# A minibinder against a bacterial BPT7 domain-containing single-stranded DNA-binding protein

Target sequence: MAQKKYPILNTPKGVAVWPNLNAPDTKFKPEGEYTARLAFDPNLPEVQKLISTLEKVRDELFEEFKAEKPAHKKFEVAPVFTEELDKEGEETGRITINFKMKASGVSKKTNKPWTRKPTIFDSKGKEIKNPPTIGGGSVLRVACELGGGGVPSAKKFYLSPKLVGVKLLELVTFGSVTAAGCGFGEDEGGYEADDDTPASGSFDSDESGSDEGDHGGSGDF

Starting binder sequence: NEMIERLKSIVIEYNASGNFDQYDFFMVFYKIVKKNKGKKLDPKLKKEILKKIKKAEKEIKKNQ

This is the structural model for those sequences.
């Protein structure tokens, strides 16, 4: 889409929810995505300012969208954040915003495949070349590009923040989860297993840290 | 209200599976329907929401 360009936006501190920053998540899209879903306290002034800024940009992009075609005038804007719910479906009091980066694709210009990954910086702005596994609960700031698009099936126009980089302020990491941490304490029973699992390369490089690996407090996979 | 409970179940499932695009999408509808409890929704909007609920329930069941 040919849209007005905005400067890169830096968020205030947010708490990562199911981050996928160390390897692309291919669960829902085969090309993979890096994601940082950040939870914010909506009572903080810096968060309220973020929301206002995002709403202003969304509304400006929406005016351009409506001017493109008469059919677009029937659309309505979507919110720039979503309320966080707990496991029982009750609001936690935080709001969330998703930041995503497409991990791979094929260039339309050259017809060649490409890959990319986000740049991760420490608290002083220095790039971390080999970042640790960044787990849920880590405190981050995100640098993003702002764009938007219509979803015709919903008649909604959405702001789409695109992940560019991450500043890591507080780390929560779960390395390979411990047996206790992932529920291996309740063995499936039965056999063990193969003693010569291939060296761990594919396991530790493609793992999404947020949703596939963490389901199982009870030992289901 | 049955629609509210169906939407709540959908967003809980997408939250649990980490499908946050679908979670965010359905949260918009959940809030609209919840806010209009006791009032009639626009019939065209209600029909569209019910259609999306059915599709999501089918997809969630298929992935079980």

The 64-residue binder meets the target mainly through helix 2, which touches target Trp18, Arg37, Lys100, Ala154 and a loop running from Thr82 to Glu90. Helix 1 lies against the same loop, and the link between the two helices approaches target Phe28. All structures and binding effects here are computed rather than measured, and may be mistaken.

## Helix 2 and the approach to target Phe28

Step 1 makes the substitution V28L in helix 2, where valine only grazes target Pro79 and Lys156. Predicted affinity roughly matches that of the starting design, and Val28 stays. Leucine rests against target Pro79 and Tyr158, but binder contacts with target Arg37 and Asn98 are lost, possibly offsetting the gain.

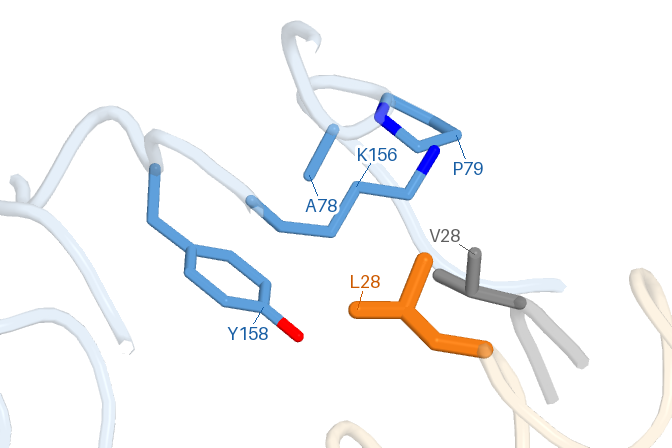
V28L with the old side chain in gray, the new one in orange, and target Ala78, Pro79, Lys156 and Tyr158 in blue. Each close-up shows one of several predicted models, with close polar atoms joined by dashes; a bond that most other predictions lack is treated as absent in the text.

Step 2 introduces G18H in the binder's connecting loop, where glycine makes marginal contact with target Phe28. The variant is expected to bind more strongly than the starting design, and His18 is carried forward. Histidine packs against target Trp18 and hydrogen bonds to it. The gain probably comes from covering an aromatic surface that glycine cannot reach.

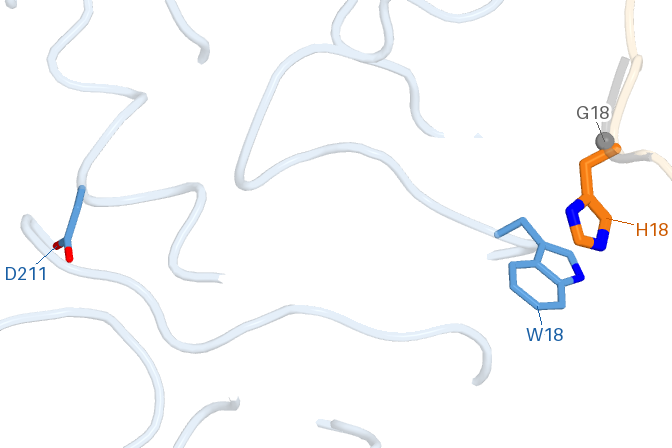
G18H with target Trp18 and Asp211.

Step 3 places S17D in helix 1, at a serine that makes a backbone hydrogen bond with target Lys27. Carrying it, the binder is predicted to bind far worse than the best design so far, and Ser17 stays. No reliable pose emerges, so contacts cannot explain the loss.

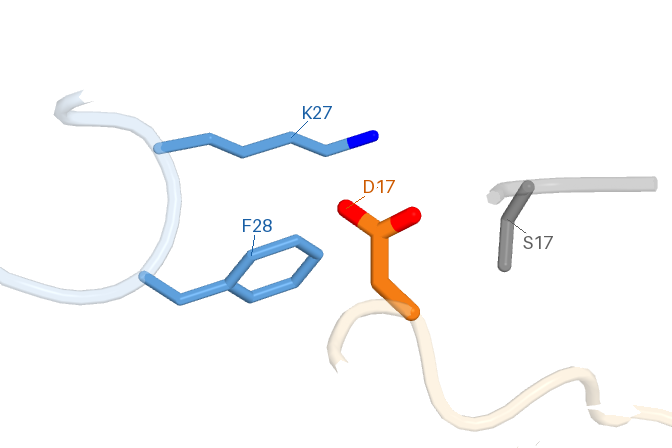
S17D overlaid on the earlier design's pose, with target Lys27 and Phe28.

Step 4 tests K31P in helix 2, where lysine lies against target Glu83 and forms a salt bridge with it. With proline, the modelled binder holds the target far less tightly, and the substitution is dropped. The complex has no dependable pose. Proline removes the positive charge and lacks the backbone NH that a helix needs; either could contribute.

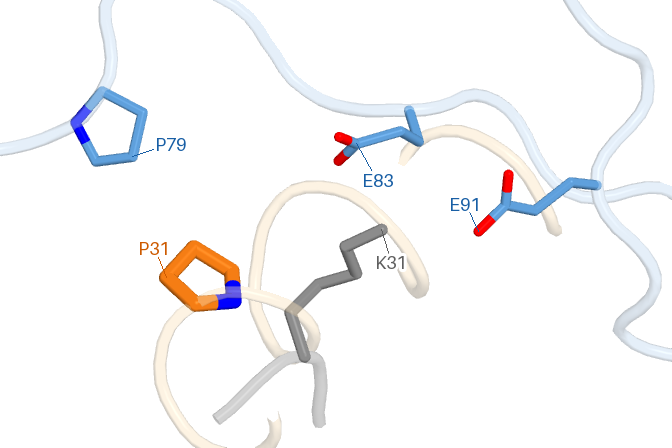
K31P overlaid on the earlier design's pose, with target Pro79, Glu83 and Glu91.

## Around target Leu85, Lys100 and Phe28

Step 5 makes V11K in helix 1, where valine lightly touches target Leu85. Computed affinity falls sharply relative to the best design so far, and Val11 stays. The new lysine also just brushes Leu85, while binder Lys8 loses its contact with target Gly89 and its salt bridge to Glu90. A charge beside a hydrophobic residue, one turn from another lysine, may unsettle this edge.

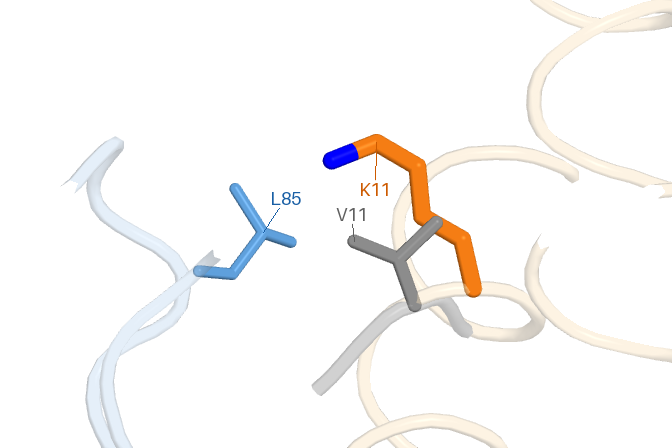
V11K with target Leu85.

Step 6 introduces D21S in helix 2, replacing an aspartate that forms a salt bridge with target Lys100. The variant is expected to show much weaker binding and is set aside. It cannot be placed on the target with confidence. The ion pair, which neutral serine cannot supply, plausibly helps anchor the helix.

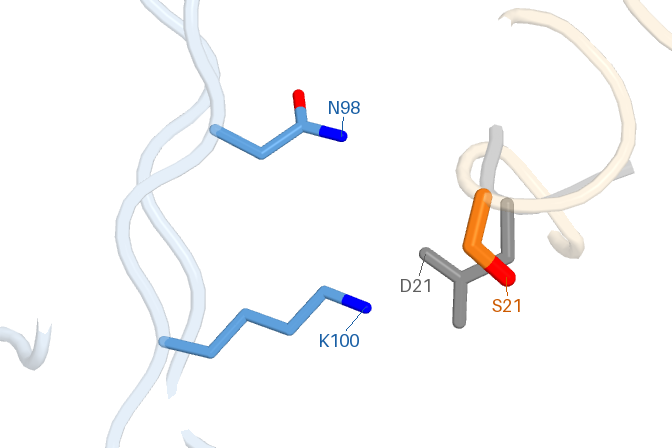
D21S overlaid on the earlier design's pose, with target Asn98 and Lys100.

Step 7 tests N19W in the connecting loop, where asparagine rests on target Phe28. Carrying tryptophan, the binder is predicted to bind much like the best design so far, so Asn19 remains. The larger ring also rests on Phe28 but finds no additional partner, which may be why it adds little.

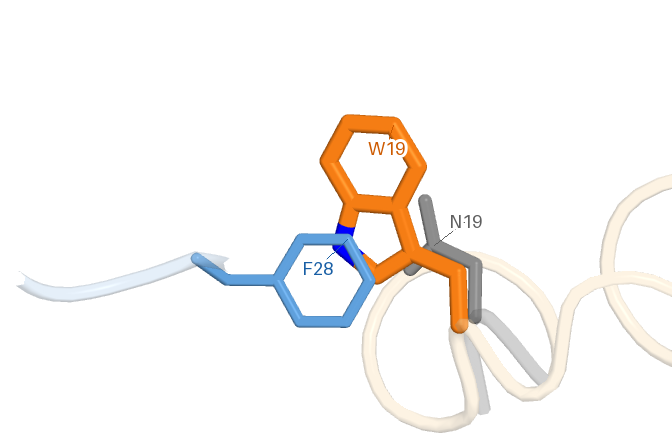
N19W with target Phe28.

Step 8 makes Y23Q in helix 2, where tyrosine packs against target Thr82 and hydrogen bonds to the backbone of Glu83 and Leu85. With glutamine, the modelled binder attaches far less tightly, and Tyr23 stays. Glutamine bonds to target Arg37 instead, and the pose shifts. The long, rigid tyrosine seems necessary to reach and hold the target loop.

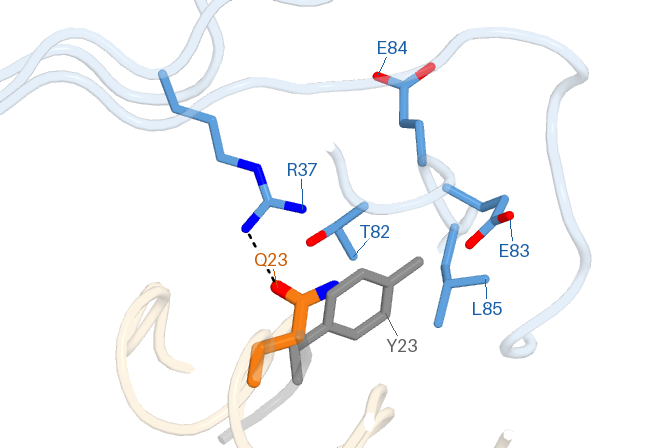
Y23Q with target Arg37 and Thr82 through Leu85.

Step 9 introduces N15Q in helix 1, where asparagine hydrogen bonds to the backbone of target Leu85. Predicted affinity rises above that of the best design so far, and Gln15 is carried forward alongside His18. Glutamine keeps the bond, while binder Lys8 gains one to the backbone of target Glu88 and binder Phe20 meets target Val17. The extra methylene may let the binder seat more comfortably, although some contacts disappear, including the hydrogen bond from His18 to target Trp18.

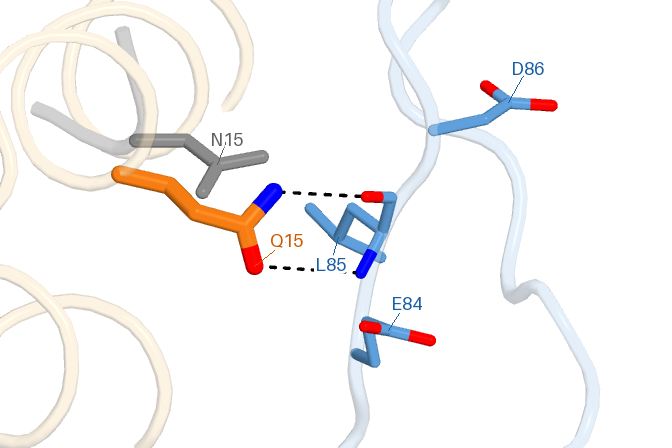
N15Q with target Glu84, Leu85 and Asp86.

## The flanks of helix 2 and neighboring helix 3

Step 10 tests F25M in helix 2, where phenylalanine contacts target Ala154 and Phe221. The variant is expected to bind much more weakly than the best design so far, and Phe25 stays. Methionine keeps only the Phe221 contact, and binder Lys8 loses its bond to target Glu88. A flexible chain probably fills this hydrophobic patch less well than a flat ring.

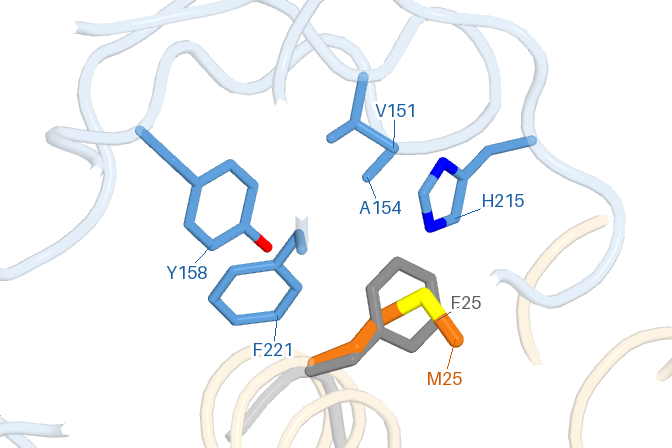
F25M with target Val151, Ala154, Tyr158, His215 and Phe221.

Step 11 makes F29Q one turn along, where phenylalanine only skims target Ala154. Carrying it, the binder is predicted to bind about as well as before, and Phe29 remains. Glutamine has no persistent target contact. Binder Phe25 parts from target Ala154, and binder Lys52 from target Ser153, suggesting that neither contact is decisive alone.

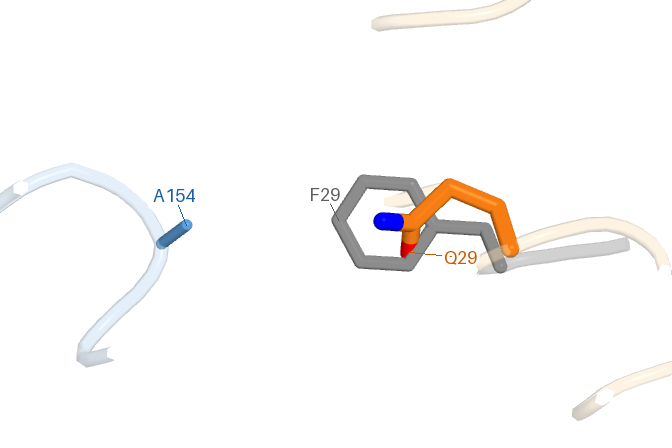
F29Q with target Ala154.

Step 12 introduces M27R in helix 2, where methionine lies against target Thr82 and Leu85. With arginine, modelled binding is far looser, and the substitution is discarded. No trustworthy pose is available to interpret. Although the target loop is rich in acidic residues, this spot probably calls for nonpolar packing.

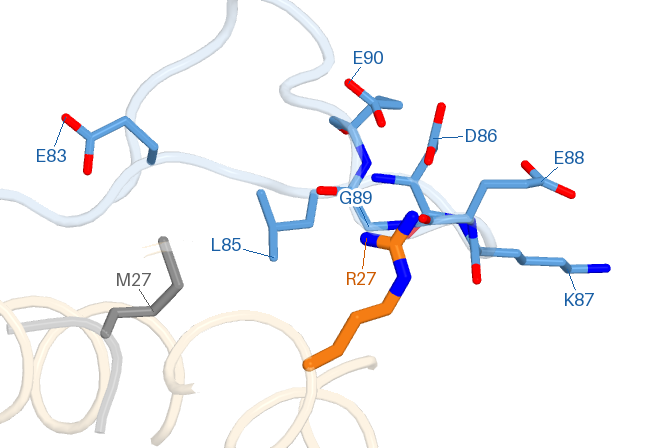
M27R overlaid on the earlier design's pose, with target Glu83 and Leu85 through Glu90.

Step 13 tests F20Q at the start of helix 2, where phenylalanine packs against target Val17, Trp18 and Arg37. Computed affinity decreases relative to the best design so far, and Phe20 stays. Glutamine still touches Trp18 and Arg37 and adds hydrogen bonds to target Thr35, Arg37 and the Trp18 backbone, but loses Val17. Because polar groups must shed water to pair, these bonds may not repay the loss of a buried ring.

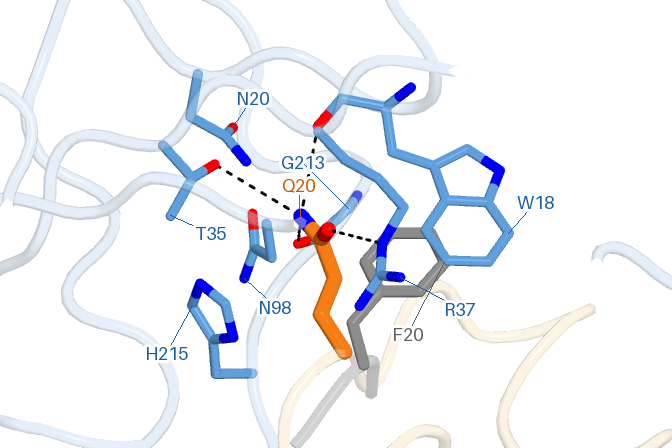
F20Q with target residues including Trp18, Thr35 and Arg37.

Step 14 makes K55T in helix 3, at a lysine with no lasting target contact. The variant is expected to bind on par with the best design so far, and Lys55 remains. Threonine likewise finds no steady partner, consistent with a position outside the interface.

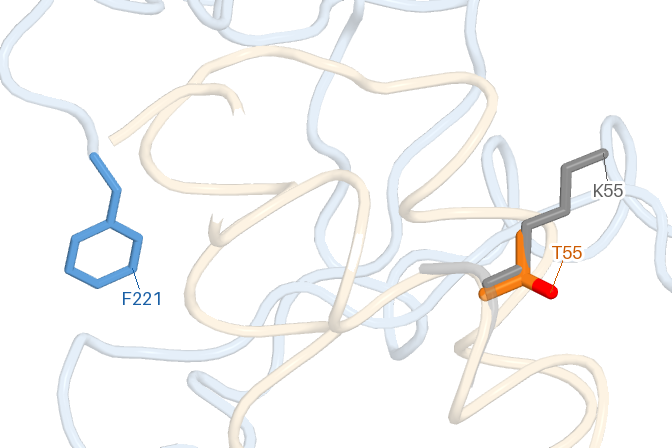
K55T with target Phe221.

Step 15 introduces K31F, replacing the helix 2 lysine that pairs with target Glu83. Carrying phenylalanine, the binder is predicted to bind far worse, and Lys31 stays. The ring touches Glu83, but the salt bridge is gone and the pose shifts, separating binder Phe20 from target Val17 and binder Tyr23 from target Thr82. Together with K31P, this suggests that the positive charge matters.

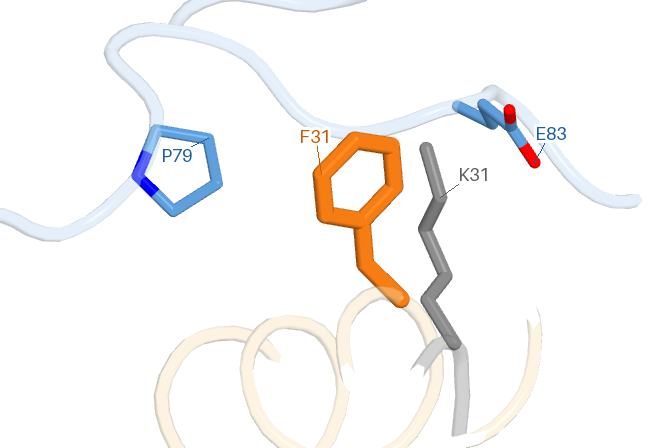
K31F with target Pro79 and Glu83.

Step 16 tests F29Y at the helix 2 phenylalanine that grazes target Ala154. With tyrosine, the modelled binder holds about as tightly as the best design so far, and Phe29 remains. Tyrosine makes the same marginal contact, so this position appears peripheral.

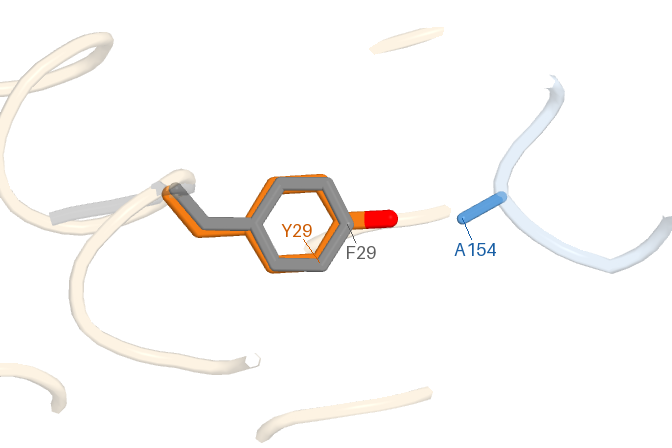
F29Y with target Ala154.

## The whole interface

The best design overall carries G18H and N15Q. It is predicted to bind far better than the starting design, and its interface is modelled with confidence.

Final binder sequence: NEMIERLKSIVIEYQASHNFDQYDFFMVFYKIVKKNKGKKLDPKLKKEILKKIKKAEKEIKKNQ

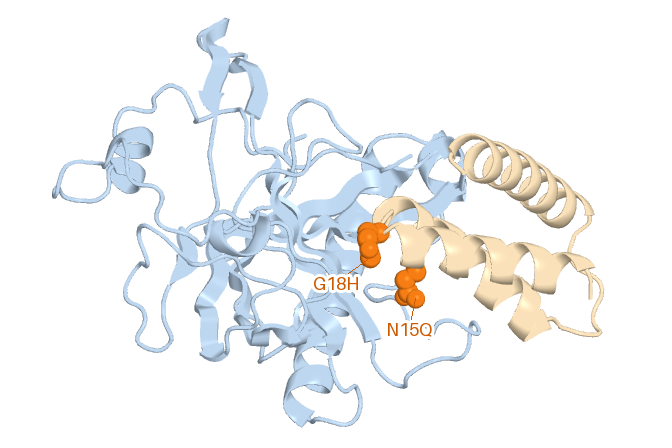
The final complex, with the target in pale blue, the binder in pale orange, and the G18H and N15Q side chains as orange spheres.

The predictions favor aromatic and nonpolar side chains along binder helix 2: Phe20 against target Val17, Trp18 and Arg37, Phe25 against target Ala154 and Phe221, and Tyr23 and Met27 against target Thr82 and Leu85. Tyr23 also hydrogen bonds to that loop's backbone. Complementary charges flank these residues, with binder Asp21 paired to target Lys100 and binder Lys31 to target Glu83. Binder Asp24 pairs with target Arg37, although no substitution tests it.

Beside this helix, the predictions favor histidine at binder position 18 to cover target Trp18, and glutamine at 15 to bond with the backbone of target Leu85. Binder positions 19, 28, 29 and 55 tolerate the substitutions tried, without clear benefit. The predictions disfavor trading the rings at 20, 23 or 25 for flexible chains, removing the charges at 21 or 31, and introducing lysine at 11, aspartate at 17 or arginine at 27.